Antibody mutations against a Duganella histidine kinase

The target was a histidine kinase from Duganella, possibly a single domain of it: MQTSYSSKRVLIVDDNAQAADVASELLDLCGYQTAVAYGGQQGLQAAASFAPDVILLDLGMPGMDGFQLAAALRARPDFRDVALVAFSAWGDNFTRQRTRAAGFDQHLTKPASLDEIVDTIAAACHA

The starting antibody Fv, numbered sequentially along each chain, was: VH: DVKLVESGGGLVKPGGSLKLSCAASGFTFSDSFMSWVRQTPEKRLEWVAIILRSESLKYYSDSVKGRFTISRDNAKNTLYLQMSSLKSEDTAMYYCTREERKPGTDAKYIYWGQGTSVTVSS VL: DIQMTQSPASLSASVGETVTITCRASGNVYGVLAWYQQKQGKSPQLLVYNANTLADGVPSRFSGSGSGTQYSLKINSLQPEDFGSYYCQHLRKPPWTFGGGTKLEIK

The predicted pose of the binder on its target:
Amino acid sequence: MQTSYSSKRVLIVDDNAQAADVASELLDLCGYQTAVAYGGQQGLQAAASFAPDVILLDLGMPGMDGFQLAAALRARPDFRDVALVAFSAWGDNFTRQRTRAAGFDQHLTKPASLDEIVDTIAAACHA
Amino acid sequence: DVKLVESGGGLVKPGGSLKLSCAASGFTFSDSFMSWVRQTPEKRLEWVAIILRSESLKYYSDSVKGRFTISRDNAKNTLYLQMSSLKSEDTAMYYCTREERKPGTDAKYIYWGQGTSVTVSS
Amino acid sequence: DIQMTQSPASLSASVGETVTITCRASGNVYGVLAWYQQKQGKSPQLLVYNANTLADGVPSRFSGSGSGTQYSLKINSLQPEDFGSYYCQHLRKPPWTFGGGTKLEIK
């Protein structure tokens, strides 16, 4: 059993495996437990098995995209309290309104610095 | 047992260069984050640089950025610090450190080497 | 950058006393904080990790506590072997800054 300070659990969902793995390593560096999923279907599966506190979620994935995954998660009571952070190349007002309407707690625009990623995750799951 | 042994320190004039090495054993080197930390003559501890498992991911303190290069050779289980354009304020004991995430925990456990001394003096 | 302010800079105490060393962070470090003990002529050694968990082999008279920006190391029933220097370090995000250190001297 864990005998140390518990860190927050972050699931990264991004079909770009290199981007997902880099984000995971940076968050691990900053004290988070991390898991990665490389697509929307895998992300839904990983959310159930990993039990994250926050999901960093790419919007533009083939197949199940980020909005569809967010809707699937919000439809389930066991993910009611999970923070959703959109991670998108688009930071315009229309996209931000869409992510807010879809139930994302934060929106992070690509590319993002380590500080931006970490501060946004902290705001989403430590608030 | 985790073992970290630094070498390559010495006396060097300002503007000079040195390359430090840290020989590692007792753990899977390629899976670890590795850092250099230095202790000044005034006994202040300063983090210098870190290299992640993805060898291209490196971070440096502002005081050494552009002058020092951290690198690793996973085949030799060795961490390096190439120091260039050395200044008197770089005088310190240089330690190699390893960060481990303990199995079944989310905590960082830090291991220290014995240190190697660098003196930058005219 | 997150700065660590450690106090006191030096401390004298008698065997058997309880002492407390504090570190304040200029921003939230979320408990990702270590304490180190350094005896003269030796490298630092991990004493506490993750703010409140003792490293392997550390006596139970040591304890760490705190959250957010405020952290403490407490030494109950001080022993002669406890003199030396103590440092905190946050490990939240780069740069990983240290406190300025506390030199603990036994009266």
């Amino acid at each position: 059993m864990q005998t140390s300070y518990s860190s927050k659990r972050v699931l990264i969902v991004d079909d770009n495996a290199q981007a997902a793995d880099v984000a995971s390593e940076l968050l691990d560096l900053c004290g988070y437990q991390t898991a990665v999923a490389y697509g929307g279907q895998q992300g839904l599966q990983a959310a159930a098995s990993f039990a994250p506190d926050v999901i960093l979620l790419d919007l533009g994935m083939p197949g199940m995209d980020g909005f569809q995954l967010a809707a699937a998660l919000r439809a389930r009571p066991d993910f009611r309290d999970v923070a959703l952070v959109a991670f998108s190349a688009w930071g315009d007002n229309f996209t931000r309104q869409r992510t807010r309407a879809a139930g994302f707690d934060q929106h992070l625009t690509k590319p993002a610095s380590l500080d931006e990623i970490v501060d946004t995750i902290a705001a989403a799951c430590h608030a | 047992d985790v073992k970290l042994v630094e070498s390559g320190g010495g006396l060097v004039k300002p503007g000079g260069s040195l390359k430090l090495s840290c020989a590692a054993s007792g753990f899977t080197f390629s899976d670890s984050f590795m850092s250099w930390v230095r202790q000044t003559p005034e006994k202040r501890l300063e983090w210098v640089a870190i290299i992640l498992r993805s060898e291209s991911l490196k971070y440096y303190s502002d005081s050494v950025k552009g002058r020092f290069t951290i690198s690793r050779d996973n085949a030799k289980n060795t961490l390096y610090l190439q120091m260039s354009s050395l200044k008197s304020e770089d005088t310190a004991m240089y330690y190699c450190t390893r960060e481990e995430r303990k199995p079944g925990t989310d905590a960082k456990y830090i291991y220290w080497g014995q240190g190697t001394s660098v003196t930058v003096s005219s | 950058d997150i700065q660590m302010t450690q106090s006191p800079a030096s401390l004298s105490a008698s065997v058997g006393e309880t002492v407390t060393i504090t570190c304040r962070a200029s921003g939230n470090v979320y408990g990702v904080l270590a304490w180190y003990q350094q005896k003269q002529g030796k490298s630092p050694q991990l004493l506490v990790y993750n703010a409140n968990t003792l490293a392997d082999g550390v006596p139970s008279r040591f304890s760490g506590s705190g959250s957010g920006t405020q952290y403490s190391l407490k030494i109950n029933s001080l022993q002669p072997e406890d003199f030396g220097s103590y440092y905190c370090q946050h490990l939240r995000k780069p740069p990983w800054t240290f406190g300025g250190g506390t030199k603990l001297e036994i009266k």

All structures and outcomes here were computed, and none was checked by experiment.

The first mutant combined heavy R53Y and heavy D106F. Heavy R53 had formed salt bridges with target E25 and D28, while heavy D106 lay against target S6, S7 and Q33. The predicted loss was large. The antibody could not be placed reliably, and the two mutations could not yet be judged separately.

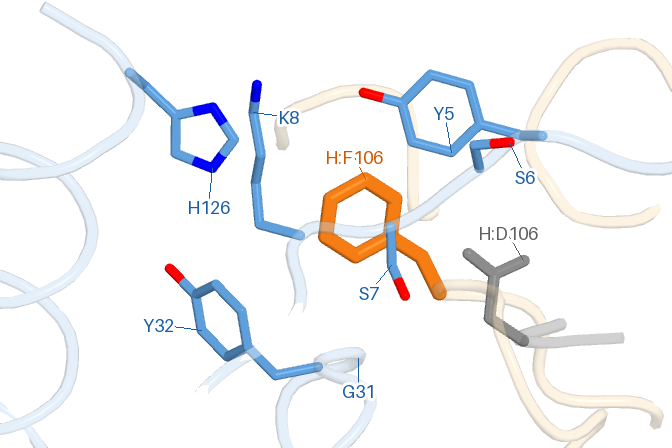
Heavy D106F laid onto the earlier pose near target S6 and S7, with the old side chain gray, the new one orange and target residues blue. These views use one predicted model apiece and draw its polar contacts as dashes; only those that persist from model to model count as bonds in the text.

Next came heavy F33I with light N52P. The phenylalanine had covered target E25, D28 and L29, and the asparagine had grazed target S4. Predicted binding hardly changed. The isoleucine reached only target L29, and the proline rested on target S4, so losses and gains may have cancelled.

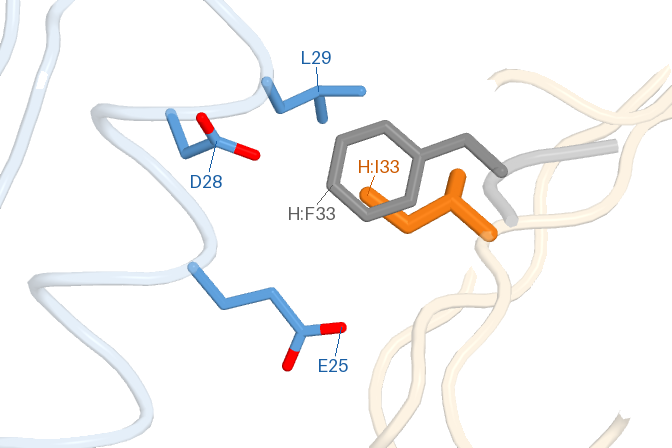
Heavy F33I beside target E25, D28 and L29.

Heavy F33W changed the same ring, alongside heavy S54T, where the serine had hydrogen-bonded to target E25. This mutant was a better predicted binder and became the working design. The tryptophan still covered target D28 and L29 and added a hydrogen bond to E25, while the threonine preserved the serine's bonds. Tryptophan's ring NH, which phenylalanine lacks, offered a plausible reason, although neither mutation was tried alone.

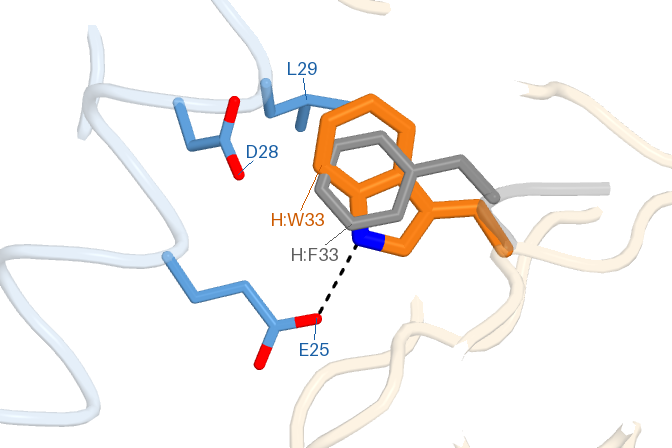
Heavy F33W with target E25, D28 and L29.

Heavy R53Y was then made by itself, replacing the arginine paired with target E25 and D28. It was predicted to impair binding severely. No dependable arrangement emerged, probably because neutral tyrosine could not complement two acids. This mutation alone could have accounted for the first mutant's result.

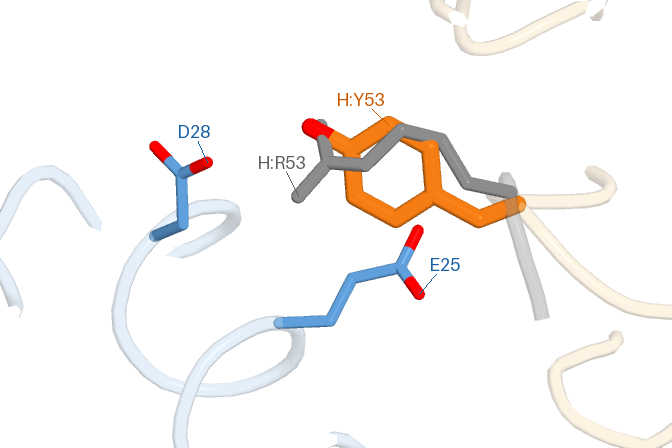
Heavy R53Y laid onto the earlier pose at target E25 and D28.

Light V32K and light R92Y arrived together. The valine had no lasting target contact, and the arginine by now only brushed target Y5, L29, C30 and V118. The modelled interface improved, and both mutations joined the working design. The lysine hydrogen-bonded to target S7 and the backbone of G31, and the tyrosine settled against target V118. Either could have helped, one by reaching polar partners, the other by covering a nonpolar side chain.

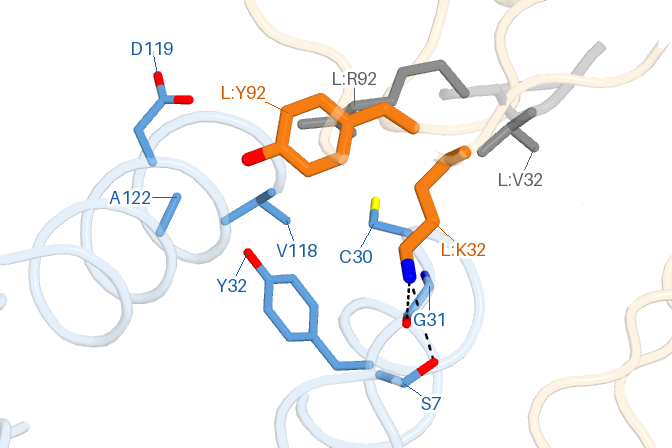
Light R92Y and V32K near target S7, G31 and V118.

Heavy R53W was paired with light P94F. The arginine had engaged target E25 and D28, and the proline sat against target L114. The result was a far poorer predicted binder. Its placement was uncertain, consistent again with a need for the arginine's charge, though the bulky phenylalanine may also have interfered.

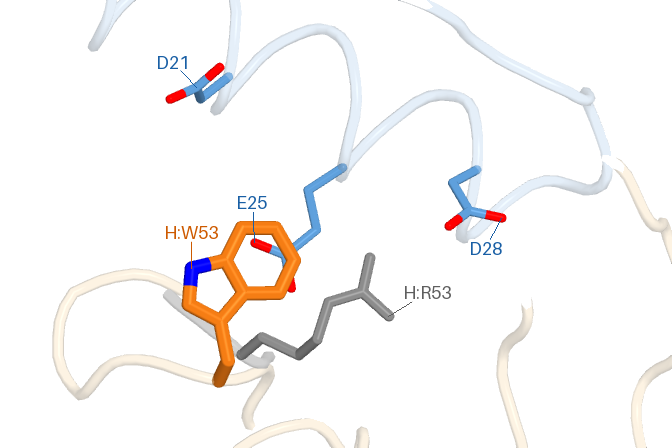
Heavy R53W laid onto the earlier pose near target D21, E25 and D28.

Another mutant carried heavy W33A and light K93F. The tryptophan had contacted target E25, D28 and L29, and the lysine formed a salt bridge with target D119. The pair was predicted to destabilize the complex greatly. No trustworthy structure resulted, and either the missing ring or the missing charge could have been responsible.

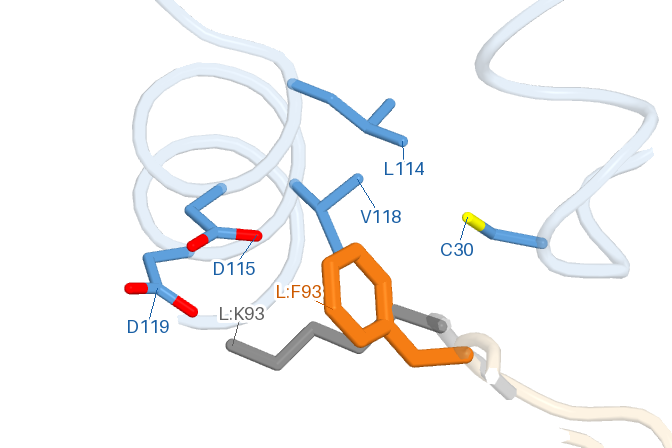
Light K93F near target L114, D115 and D119.

Heavy L57G removed a side chain that only skimmed target V22, E25 and L26. The modelled interface deteriorated sharply. Glycine retained a faint contact with target V22, and heavy Y59 lost target L26. The leucine's slight contacts did not explain so large an effect; perhaps glycine made the loop too flexible.

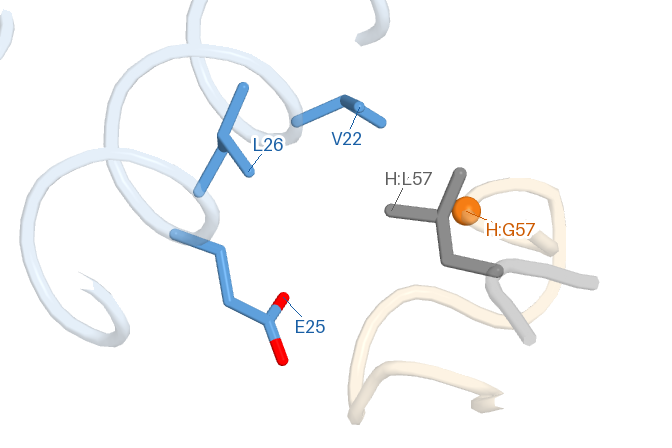
Heavy L57G near target V22, E25 and L26.

Heavy E100L altered a residue with no persistent target contact. Predicted binding stayed about level, and the working design was kept. The leucine did not engage the target either, which probably explained the tolerance.

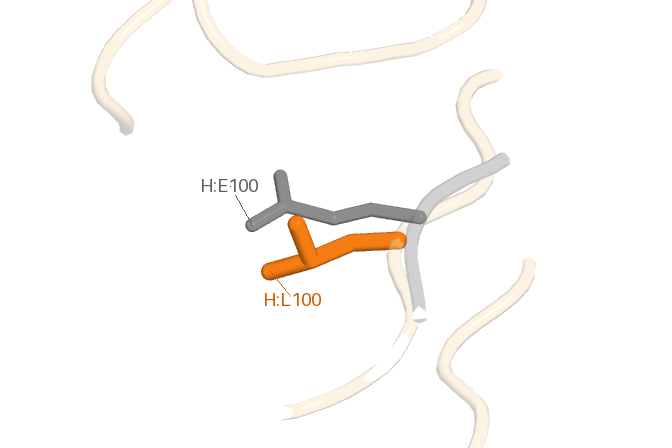
Heavy E100L, with no target residue close enough to draw.

Light K93G took away the lysine paired with target D119. A large predicted loss followed. The binding position became uncertain, suggesting that this salt bridge mattered, although glycine could also have loosened the loop.

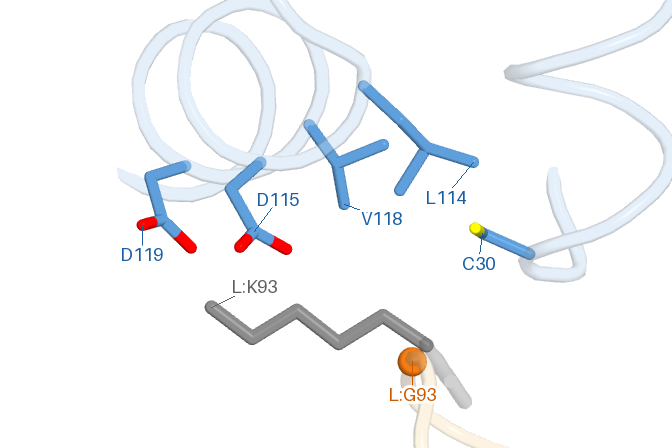
Light K93G laid onto the earlier pose near target D115 and D119.

Light K93Q changed that lysine again, together with light N52L. The asparagine had hydrogen-bonded to the backbone of target T3 and leaned on Y5. This mutant was a much poorer predicted binder. The antibody shifted: glutamine bonded to the backbone of target C30 instead of reaching D119, leucine just grazed target Q2, and heavy R53 lost its salt bridge with target D28. A neutral amide seemed a poor substitute for lysine's charge.

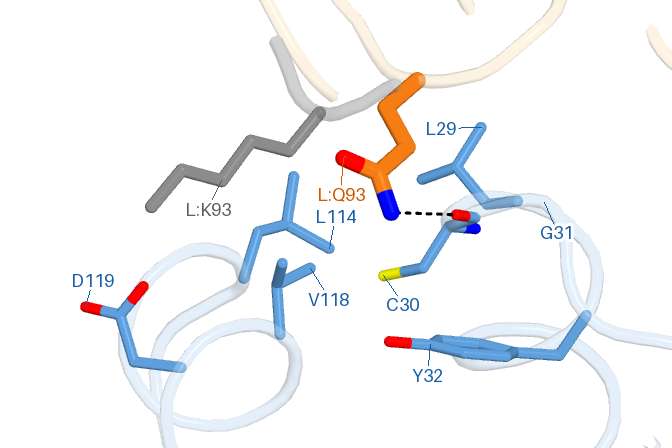
Light K93Q near target C30 and D119.

Heavy L52M was combined with heavy R101H. The leucine had lain across target E25 and L29. The arginine had formed a salt bridge with target D28, touched G31, and hydrogen-bonded to S7 and the backbone of Y32. Together the mutations were predicted to impair binding heavily. Methionine kept only target E25, histidine made just a hydrogen bond to target D28, and heavy W33 and T54 lost their bonds to E25. Histidine, shorter and mostly uncharged, probably could not sustain the network, though methionine may have shared the blame.

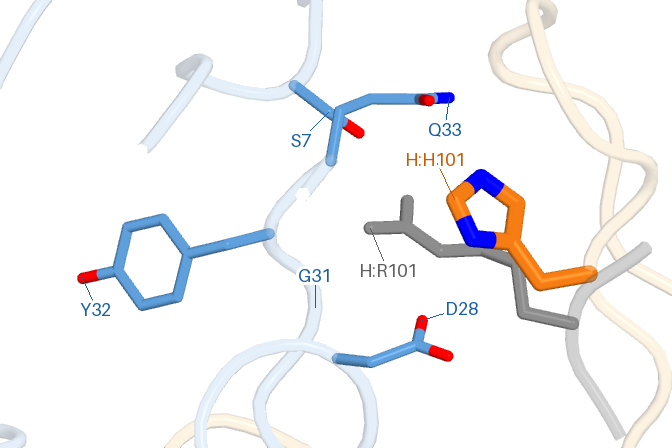
Heavy R101H with target S7, D28, G31 and Y32.

In heavy I50F with heavy Y59A, the original isoleucine had only brushed target L29, while the tyrosine covered target L26 and L114. The predicted loss was severe. With no reliable structure, crowding by phenylalanine and loss of the tyrosine's hydrophobic contacts both remained possible causes.

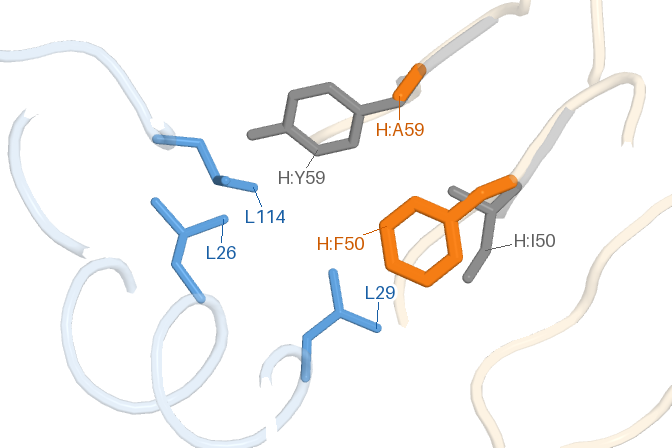
Heavy Y59A and I50F laid onto the earlier pose near target L26, L29 and L114.

Light N52L then returned alone, replacing the asparagine that contacted target T3 and Y5. The modelled interface was about as good as before, and the mutation was not retained. Leucine lay along target Q2, T3 and S4, apparently making up for the lost hydrogen bond. This pointed to light K93Q as the main source of their earlier joint loss.

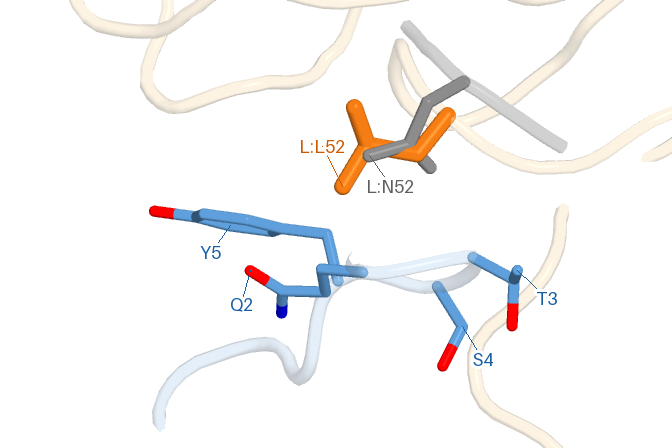
Light N52L beside target Q2, T3, S4 and Y5.

Heavy L57K came with heavy G104Y. The leucine had been in light contact with target V22, E25 and L26, and the glycine had no stable partner. The combination was predicted to destabilize the complex strongly. Lysine formed a salt bridge with target E25, but heavy W33 and R53 lost their hydrogen bonds to it, and tyrosine scarcely reached target R9 and Q33. The lysine may have competed for an acid already well served, or the tyrosine may have distorted its loop.

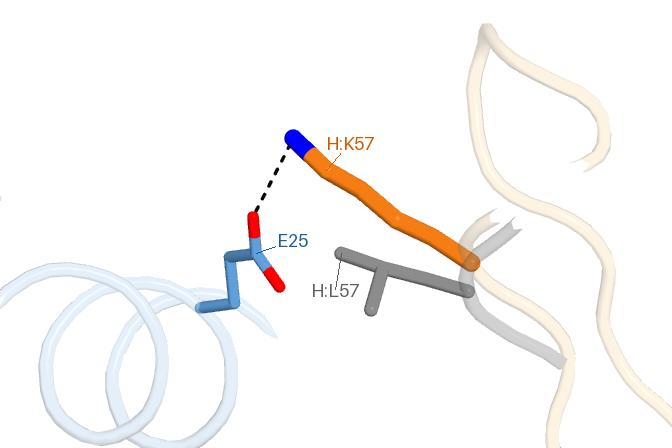
Heavy L57K at target E25, with the old binder laid onto the new pose.

Light W96R replaced a tryptophan resting on target L29. It brought a predicted gain and entered the working design. Arginine still lay against target L29 and also hydrogen-bonded to its backbone, a bond that heavy K108 gave up. Nearby, light P94 reached target L29, and light K93 added contact with target L114 and a salt bridge with D115. The flexible side chain may have let this loop seat more closely.

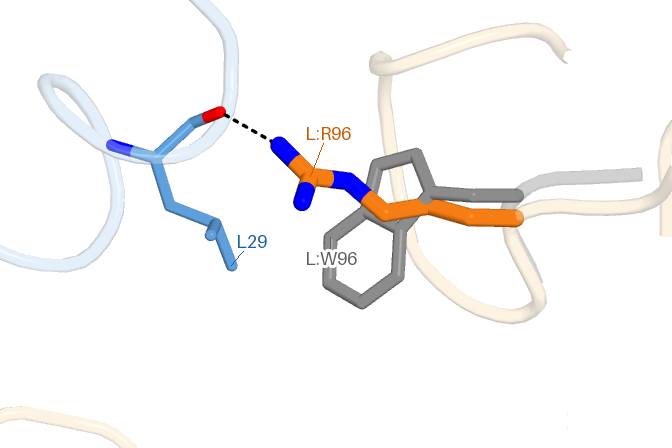
Light W96R against target L29.

That mutant was the best overall, and a far better predicted binder than the start, with a confidently modelled interface. It carried heavy F33W and S54T and light V32K, R92Y and W96R: VH: DVKLVESGGGLVKPGGSLKLSCAASGFTFSDSWMSWVRQTPEKRLEWVAIILRTESLKYYSDSVKGRFTISRDNAKNTLYLQMSSLKSEDTAMYYCTREERKPGTDAKYIYWGQGTSVTVSS VL: DIQMTQSPASLSASVGETVTITCRASGNVYGKLAWYQQKQGKSPQLLVYNANTLADGVPSRFSGSGSGTQYSLKINSLQPEDFGSYYCQHLYKPPRTFGGGTKLEIK

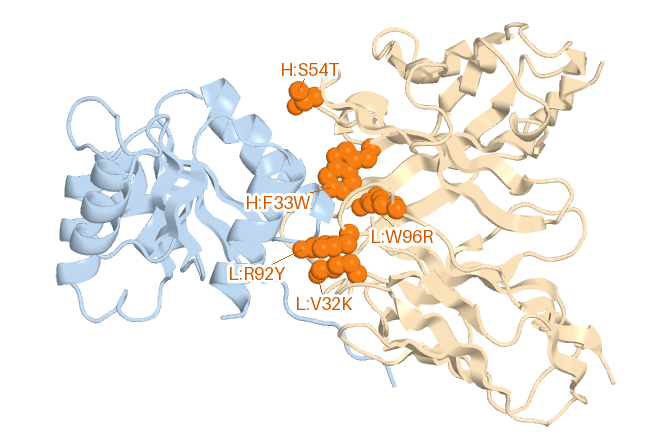
The final complex, with the target pale blue, the binder pale orange and side chains differing from the start as orange spheres.

The predictions favored positive charge facing two acidic patches. Heavy R53 and R101 served target E25 and D28, supported by hydrogen bonds to E25 from heavy W33 and T54, while light K93 served target D115 and D119. They also favored nonpolar cover for the target's leucines and valines: heavy W33 and L52 on L29, heavy L57 on V22, heavy Y59 on L26 and L114, and light Y92 on V118. Long hydrogen-bond donors at light 32 and 96 suited the target backbone at G31 and L29.

The changes to avoid, by these predictions, were an aromatic at heavy 53, a neutral residue at light 93 and glycine at heavy 57. Evidence against shrinking heavy 33, 59 or 101, or adding another charge beside target E25, came only from double mutants. Light 52 and heavy 100 tolerated substitution without a predicted gain.